# Stepwise substitutions in a minibinder against ribonuclease VapC

The target is ribonuclease VapC from Sphingomonadales.

Target sequence: MTSIGPGRCCSVTDLRVAPRFLLDSNICIYLLEALSDRARHRAESCALGEVVTSAVVYAEVLRGVDPADGHAMRAMRAFFDLITPLPFDTTAAEAYQRLPFRRGRFDRLIGAHALALRLTVVTANVSDYADIPGLSVENWTQ

Starting binder sequence: QDFFSLIRELRGFLSFRTLLRLLLEAAQPFLENRFEKWRRRKRRGAGSNDDDEEEEEEEEERR

Structure prediction before any mutation:
């Protein structure tokens, strides 16, 4: 936790609102490319700090952008300043160990991360997560 | 213009709704169609190597 003095901006983690929703890669891309007004309006209805993502999602989305494209990179970083990529730690890894094996390894890691943190996964493909007991899943494009 | 740095500075003064709306509107010209190749690659490769791994794993369990 960083010390916050007068006149400095607080980090997102200083807010009292607990995270509730962890965005999958496809939802992040839908927001960034303006492909779903429904997803945008739903995300906009949340309070600052309620909507986060996983470092796994961050890694996947970053591969879609050329790191030499300064404008796109600045836009991406600003987006993930608002929708913070949470670290995938050993607690998430232990949750991953207990999941049913399926194709699409990122979906397994993302679901495990959300399960470990007790967050709802937001995705356009709810079937990717339907086999994970105890995981809440929402589709904000519908 | 450094509009994205401004959005970061305004986090203490504006709601998440306003911040997200401003950010997404400003970002769209720079990110529109950037992920099309990612989506095509994801569709093509979705089951290829993972299918092989899953099939091999199931076969070993049977044995």
């Amino acid at each position: 936790m960083t010390s916050i003095g007068p006149g400095r901006c607080c980090s997102v983690t200083d807010l009292r609102v607990a995270p509730r929703f962890l965005l999958d890669s496809n939802i992040c891309i839908y927001l960034l490319e303006a492909l779903s007004d429904r997803a945008r309006h739903r995300a906009e209805s949340c309070a600052l700090g309620e909507v986060v993502t996983s470092a796994v999602v961050y890694a996947e989305v970053l591969r879609g952008v050329d790191p030499a494209d300064g404008h796109a990179m600045r836009a991406m970083r600003a987006f993930f300043d608002l929708i913070t990529p949470l670290p995938f730690d050993t607690t998430a890894a232990e949750a991953y160990q207990r999941l049913p094996f399926r194709r699409g390894r990122f979906d397994r890691l993302i679901g495990a991360h959300a399960l470990a943190l007790r967050l709802t996964v937001v995705t356009a493909n709810v079937s990717d997560y339907a086999d994970i007991p105890g995981l809440s899943v929402e589709n904000w494009t519908q | 213009q450094d509009f994205f740095s401004l959005i970061r500075e305004l986090r203490g003064f504006l709601s998440f709704r306003t911040l997200l709306r401003l950010l997404l509107e400003a970002a769209q010209p720079f990110l529109e169609n950037r992920f099309e190749k990612w989506r095509r690659r994801k569709r093509r490769g979705a089951g290829s190597n993972d299918d092989d791994e899953e099939e091999e794993e199931e076969e070993e369990e049977r044995r």

All structures and binding changes described here are computational predictions, not laboratory measurements.

## Step 1. L23→G, Q28→E and D50→E

Together, these binder substitutions are predicted to weaken binding, and the starting design remains the running best. The variant has no reliable placement on the target. Originally, binder L23 in helix 2 rests against target A78, F79 and L82, Q28 touches target A34, and D50 has no stable partner. Glycine removes a hydrophobic side chain and favors helices poorly, making it a plausible but unisolated cause.

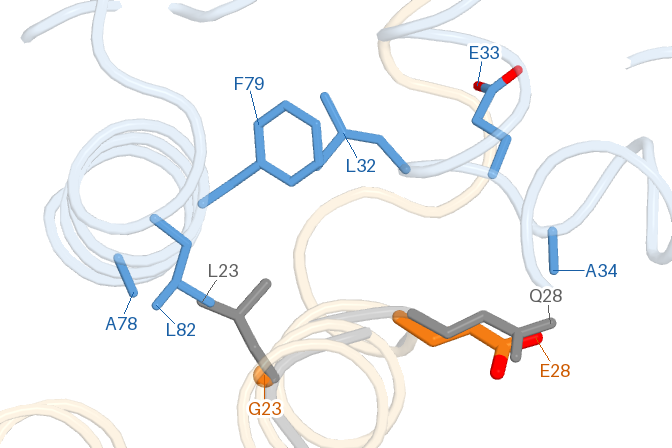
L23→G and Q28→E near target A34, A78, F79 and L82, with old side chains gray, new ones orange and target residues blue. Dashes in these pictures mark polar contacts in a single prediction; a bond that most other predictions lack is treated as absent in the text.

## Step 2. R11→M

With R11→M in helix 1, the binder is predicted to bind better and becomes the running best. Arginine hydrogen-bonds to the backbone of target D81 and touches target L82. Methionine gives up that bond but lies against both target L48 and L82, while binder I7 gains contact with target A78. A flexible, nonpolar side chain probably suits this pair of leucines better than a charged one.

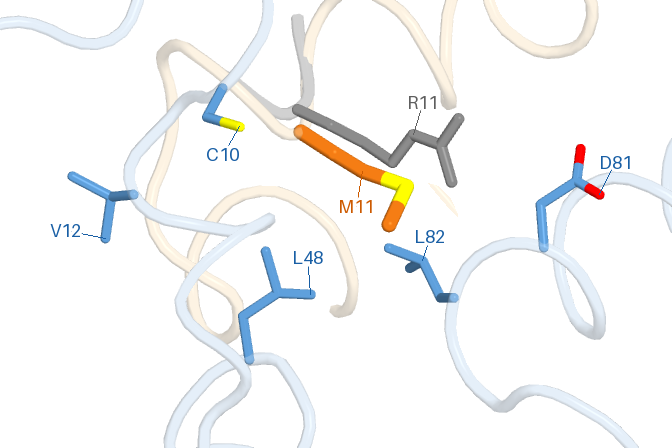
R11→M beside target L48, D81 and L82.

## Step 3. R8→A, R34→K and W38→Y

This combination is predicted to destabilize the complex greatly and is discarded. Binder A8 loses arginine's salt bridge to target D81, whereas K34 preserves the interactions with target E33 and D69. In helix 3, binder Y38 still touches target N26, I29 and E60 but lacks tryptophan's contact with target S25 and its hydrogen bond to E60. Losses at either position 8 or 38 could contribute.

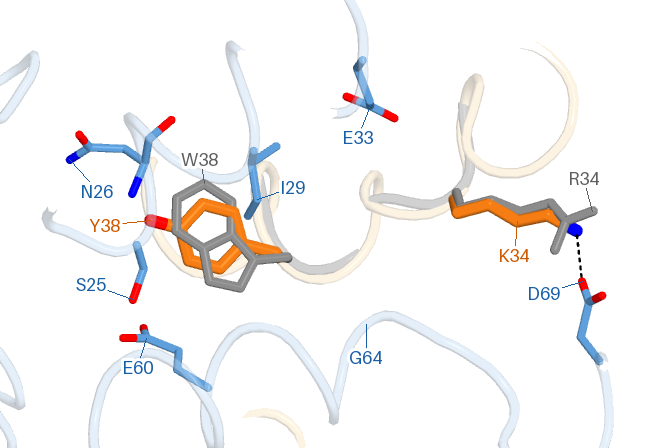
W38→Y and R34→K with target S25, N26, I29, E33, E60 and D69.

## Step 4. M11→K, A27→I and G45→D

The variant is predicted to bind far worse, so the running best stands. Binder K11 forms a salt bridge with target D81 but abandons target L48. Binder A27 only grazes target A75, whereas isoleucine presses against target A75 and L32, and binder N33 loses its backbone hydrogen bond to target E33. Position 45 has no lasting contact either way. Restored charge at 11 or crowding at 27 may be responsible.

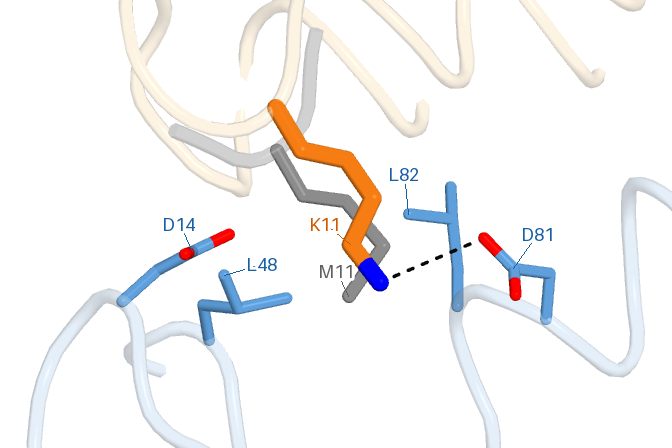
M11→K with target L48, D81 and L82.

## Step 5. G45→R

Predicted binding is essentially unchanged by G45→R, which is not retained at this step. Glycine, in helix 3, makes no persistent contact. Arginine comes close to target R105, a like charge, and finds no favorable partner.

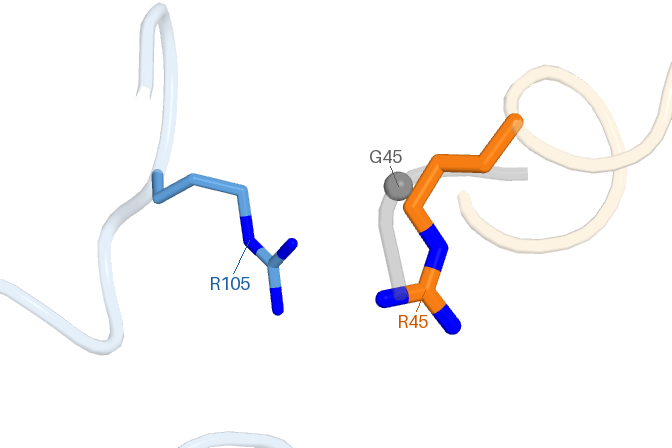
G45→R near target R105.

## Step 6. R17→K, A27→Y and K42→T

These substitutions are predicted to weaken binding sharply and are dropped. Binder K17 keeps the contact with target E44, and T42 loses only marginal contacts with target N26 and D128. Binder Y27 reaches target L32, A75 and M76, but binder N33 and R34 both lose their backbone hydrogen bonds to target E33. As in step 4, a larger residue at 27 may prop the neighboring backbone away from the target.

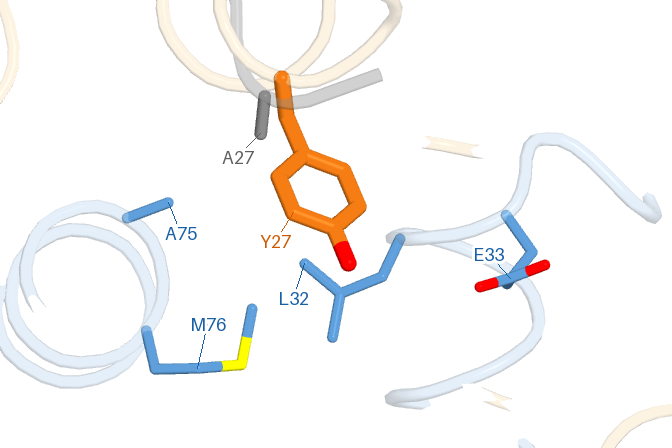
A27→Y with target L32, E33, A75 and M76.

## Step 7. F30→I, L31→M and E32→K

This set is predicted to stabilize the complex, and all three substitutions enter the running best. At the end of helix 2, binder I30 adds target A72 to phenylalanine's contact with target H71. In the following loop, binder M31 keeps target L32, A72 and A75 but loses M76. Binder residue 32 only brushes target E33 in either form, although lysine may relieve repulsion between the glutamates. Elsewhere, binder K42 gains a salt bridge to target E60. No single substitution can be credited.

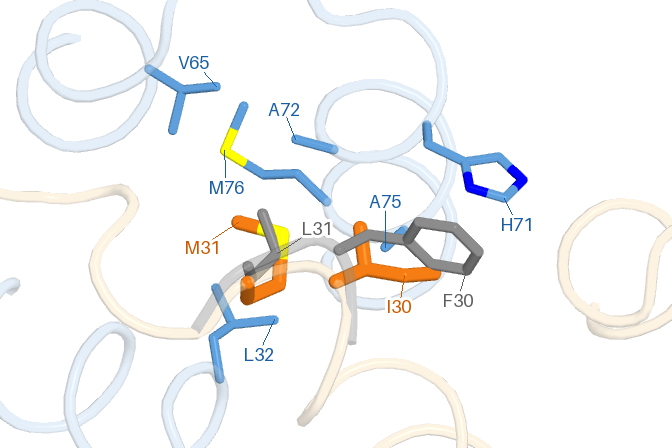
L31→M and F30→I with target L32, H71, A72, A75 and M76.

## Step 8. R17→A, R34→L and G45→R

The resulting binder is predicted to bind better and takes over as the running best. Its pose shifts. At the start of helix 3, binder L34 trades arginine's salt bridge with target D69 for packing against target I29, L32, E33 and G64, keeping the backbone hydrogen bond to E33. Binder R45 now pairs with target E60 and lies against target F106, while A17 still touches target E44. Since G45→R alone is neutral in step 5, its new contacts may depend on the shifted pose. Leucine plausibly suits its largely nonpolar surroundings, but its contribution is not isolated.

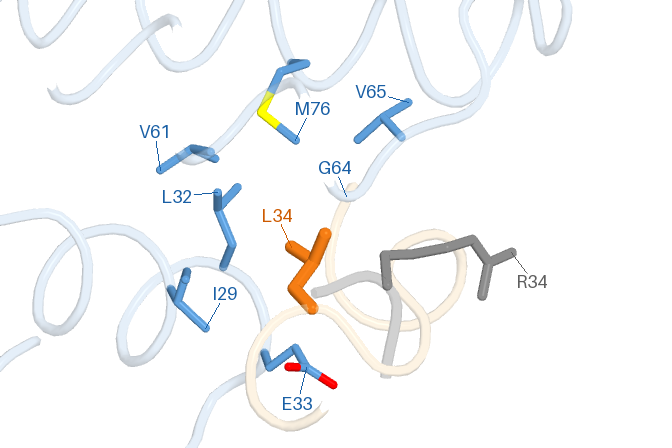
R34→L with target I29, L32, E33 and G64, the old binder laid onto the new pose.

## Step 9. F4→W, L20→W and R41→T

Binding is predicted to weaken greatly, and the set is rejected. No dependable pose emerges. In the running best, binder F4 lies against target R74, A75 and A78, L20 meets target A43 and L82, and R41 touches target R63 and hydrogen-bonds to the backbone of target E60. The tryptophans may be too bulky, and threonine is probably too short to replace arginine.

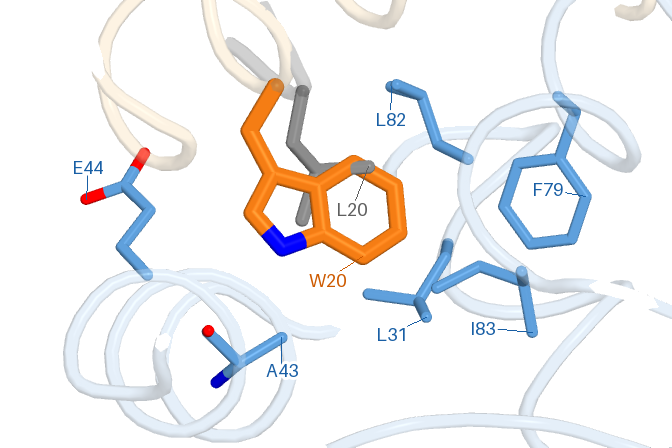
L20→W among target L31, A43, F79, L82 and I83.

## Step 10. W38→Y

On its own, W38→Y is predicted to destabilize the complex, so tryptophan stays. Tyrosine retains target I29 and a hydrogen bond to target E60 but loses target S25 and N26. The pose shifts, with binder L34 leaving target I29 and L32 while binder F35 finds new contacts. The larger indole ring appears to fill this site better and hold helix 3 in position.

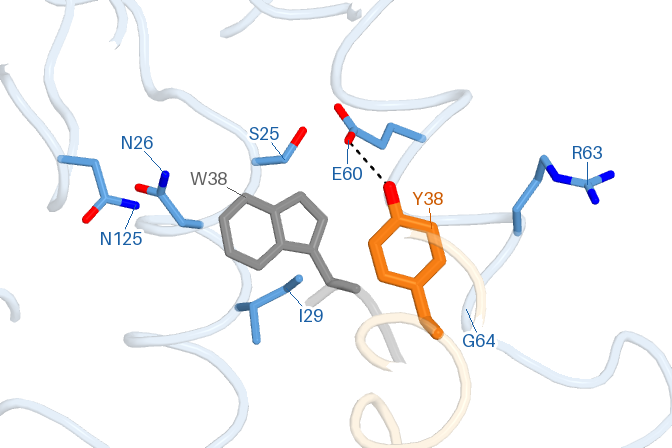
W38→Y with target S25, N26, I29 and E60.

## Step 11. I30→F

Restoring phenylalanine is predicted to leave binding about the same, and the running best keeps I30. Both side chains contact target H71 and A72, suggesting that either hydrophobic shape fits.

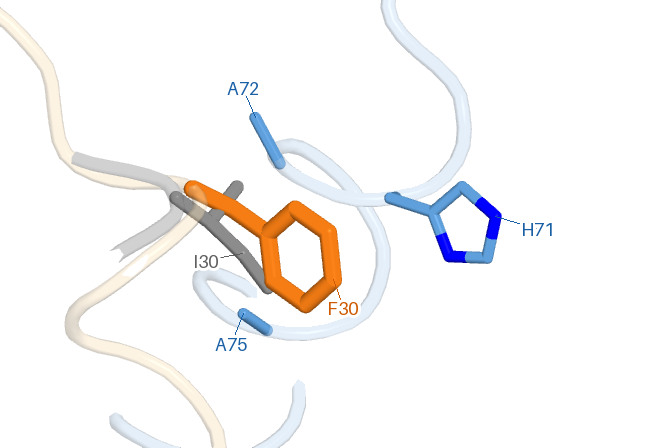
I30→F with target H71, A72 and A75.

## Step 12. F4→M, N33→S and R63→K

This variant is predicted to bind much worse and is set aside. Its position on the target is uncertain. The substitutions remove the aromatic ring of binder F4 from target R74, A75 and A78 and alter binder N33, whose backbone bonds to target E33. Binder R63 has no regular contact to lose. Position 4 also changes in step 9, which hints at a need for phenylalanine without establishing it.

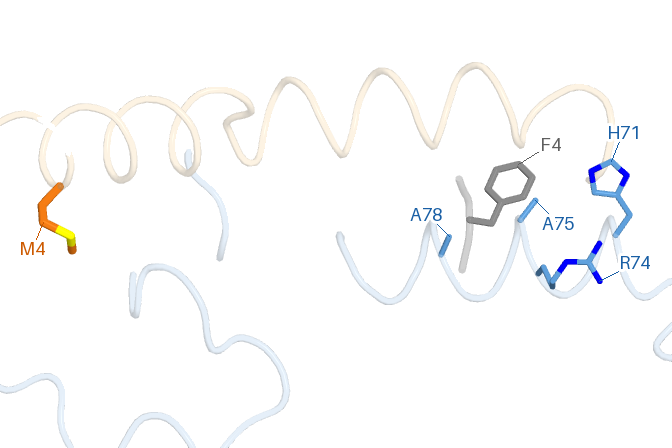
F4→M with target R74, A75 and A78, the variant laid onto the earlier design's pose.

## Step 13. Q28→R, I30→F and M31→L

No appreciable change in binding is predicted, and the running best is kept. Binder residue 28 skims target L32, E33 and A34 in both forms. Binder F30 holds target H71 but not A72, while L31 matches methionine's contacts with target L32, A72 and M76. The step 7 substitutions at 30 and 31 thus seem dispensable in this background.

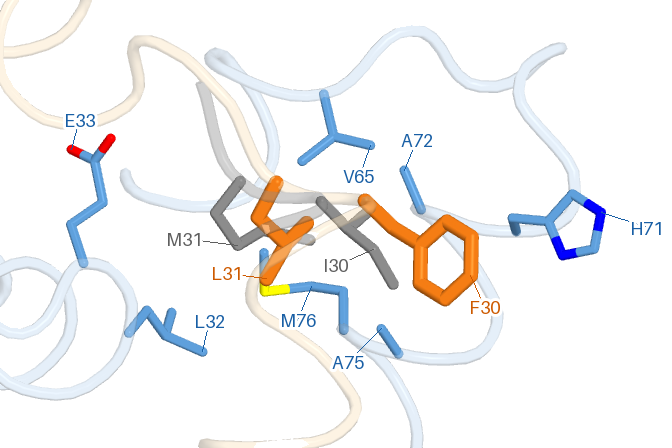
M31→L and I30→F with target L32, H71, A72 and M76.

## Step 14. R8→P, I30→F and M31→L

The complex is predicted to be about as stable as before, so none of these is adopted. Binder positions 30 and 31 behave as in step 13. Binder P8 still touches target D81 but cannot form arginine's salt bridge, suggesting that this charge pair matters little here. Proline usually disrupts helices, and the contacts do not explain its tolerance.

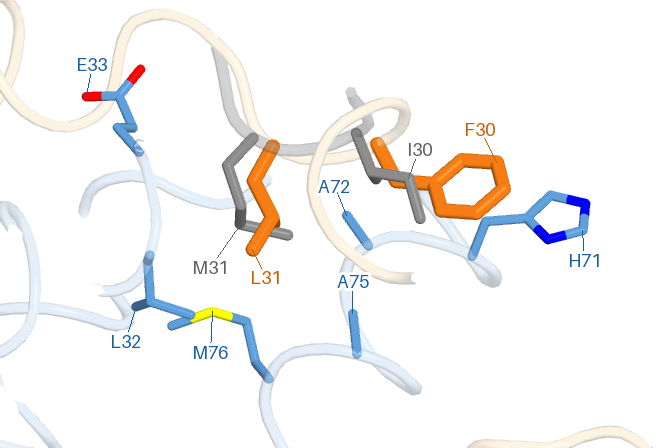
M31→L and I30→F with target L32, E33, H71, A72 and M76.

## Step 15. F35→W, K42→R and G47→A

These helix 3 substitutions are predicted to have little effect and are not carried forward. Binder W35 reproduces phenylalanine's packing against target I29, Y30 and L35 and its backbone bond to target E33. Binder R42 keeps the salt bridge to target D128 but approaches the positive target R105. Position 47 stays clear of the target. Largely conserved contacts probably account for the tie.

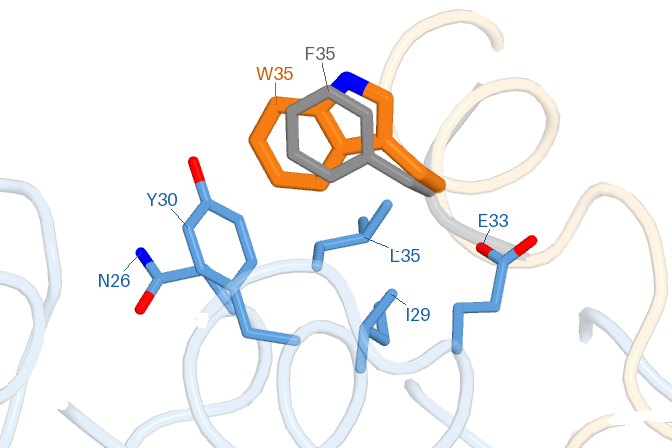
F35→W with target I29, Y30, E33 and L35.

## Step 16. Q28→R

With Q28→R alone, predicted binding again holds level, and glutamine remains. Arginine makes firmer contact with target A34, while binder W38 loses its hydrogen bond to target E60. Position 28 appears peripheral.

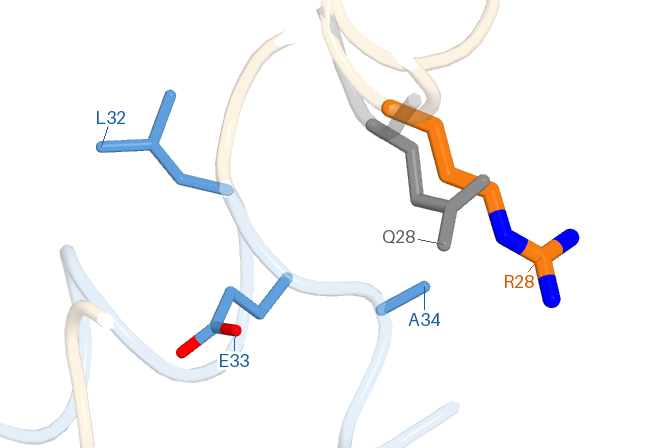
Q28→R with target L32, E33 and A34.

## Final design and target preferences

The best design overall comes from step 8 and carries R11→M, R17→A, F30→I, L31→M, E32→K, R34→L and G45→R. It is predicted to bind far better than the starting design, with a confidently modelled interface.

Final binder sequence: QDFFSLIRELMGFLSFATLLRLLLEAAQPIMKNLFEKWRRRKRRRAGSNDDDEEEEEEEEERR

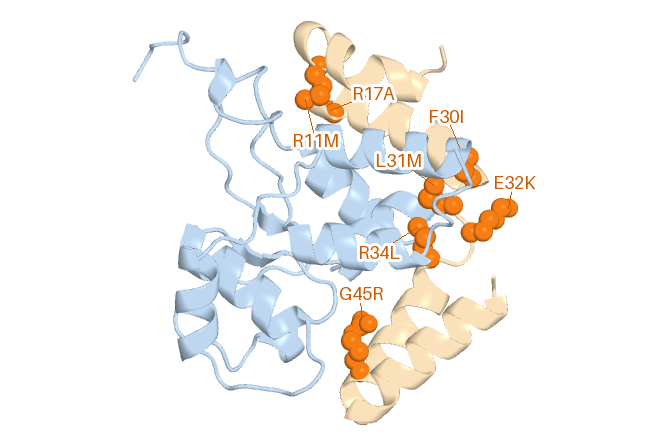
The final complex, with the target pale blue, the binder pale orange and side chains that differ from the start as orange spheres.

The predictions favor nonpolar coverage of the target surface around L48, A78, F79 and L82, supplied by binder F4, I7, M11, F16, L19, L20, L23 and L24. Methionine over arginine at binder position 11 is the clearest isolated gain. Binder positions 30 and 31 accept more than one hydrophobic side chain against target H71, A72 and M76.

Around target I29, the favored binder has leucine at 34, an aromatic residue at 35 and tryptophan rather than tyrosine at 38. The backbone of binder residues 33 to 35 hydrogen-bonds to target E33, while basic binder residues 41, 42 and 45 engage target E60 and D128.

The predictions disfavor variants with glycine at binder position 23, tryptophan at 20, bulky residues at 27 or replacements for F4, although each is tested only alongside other substitutions.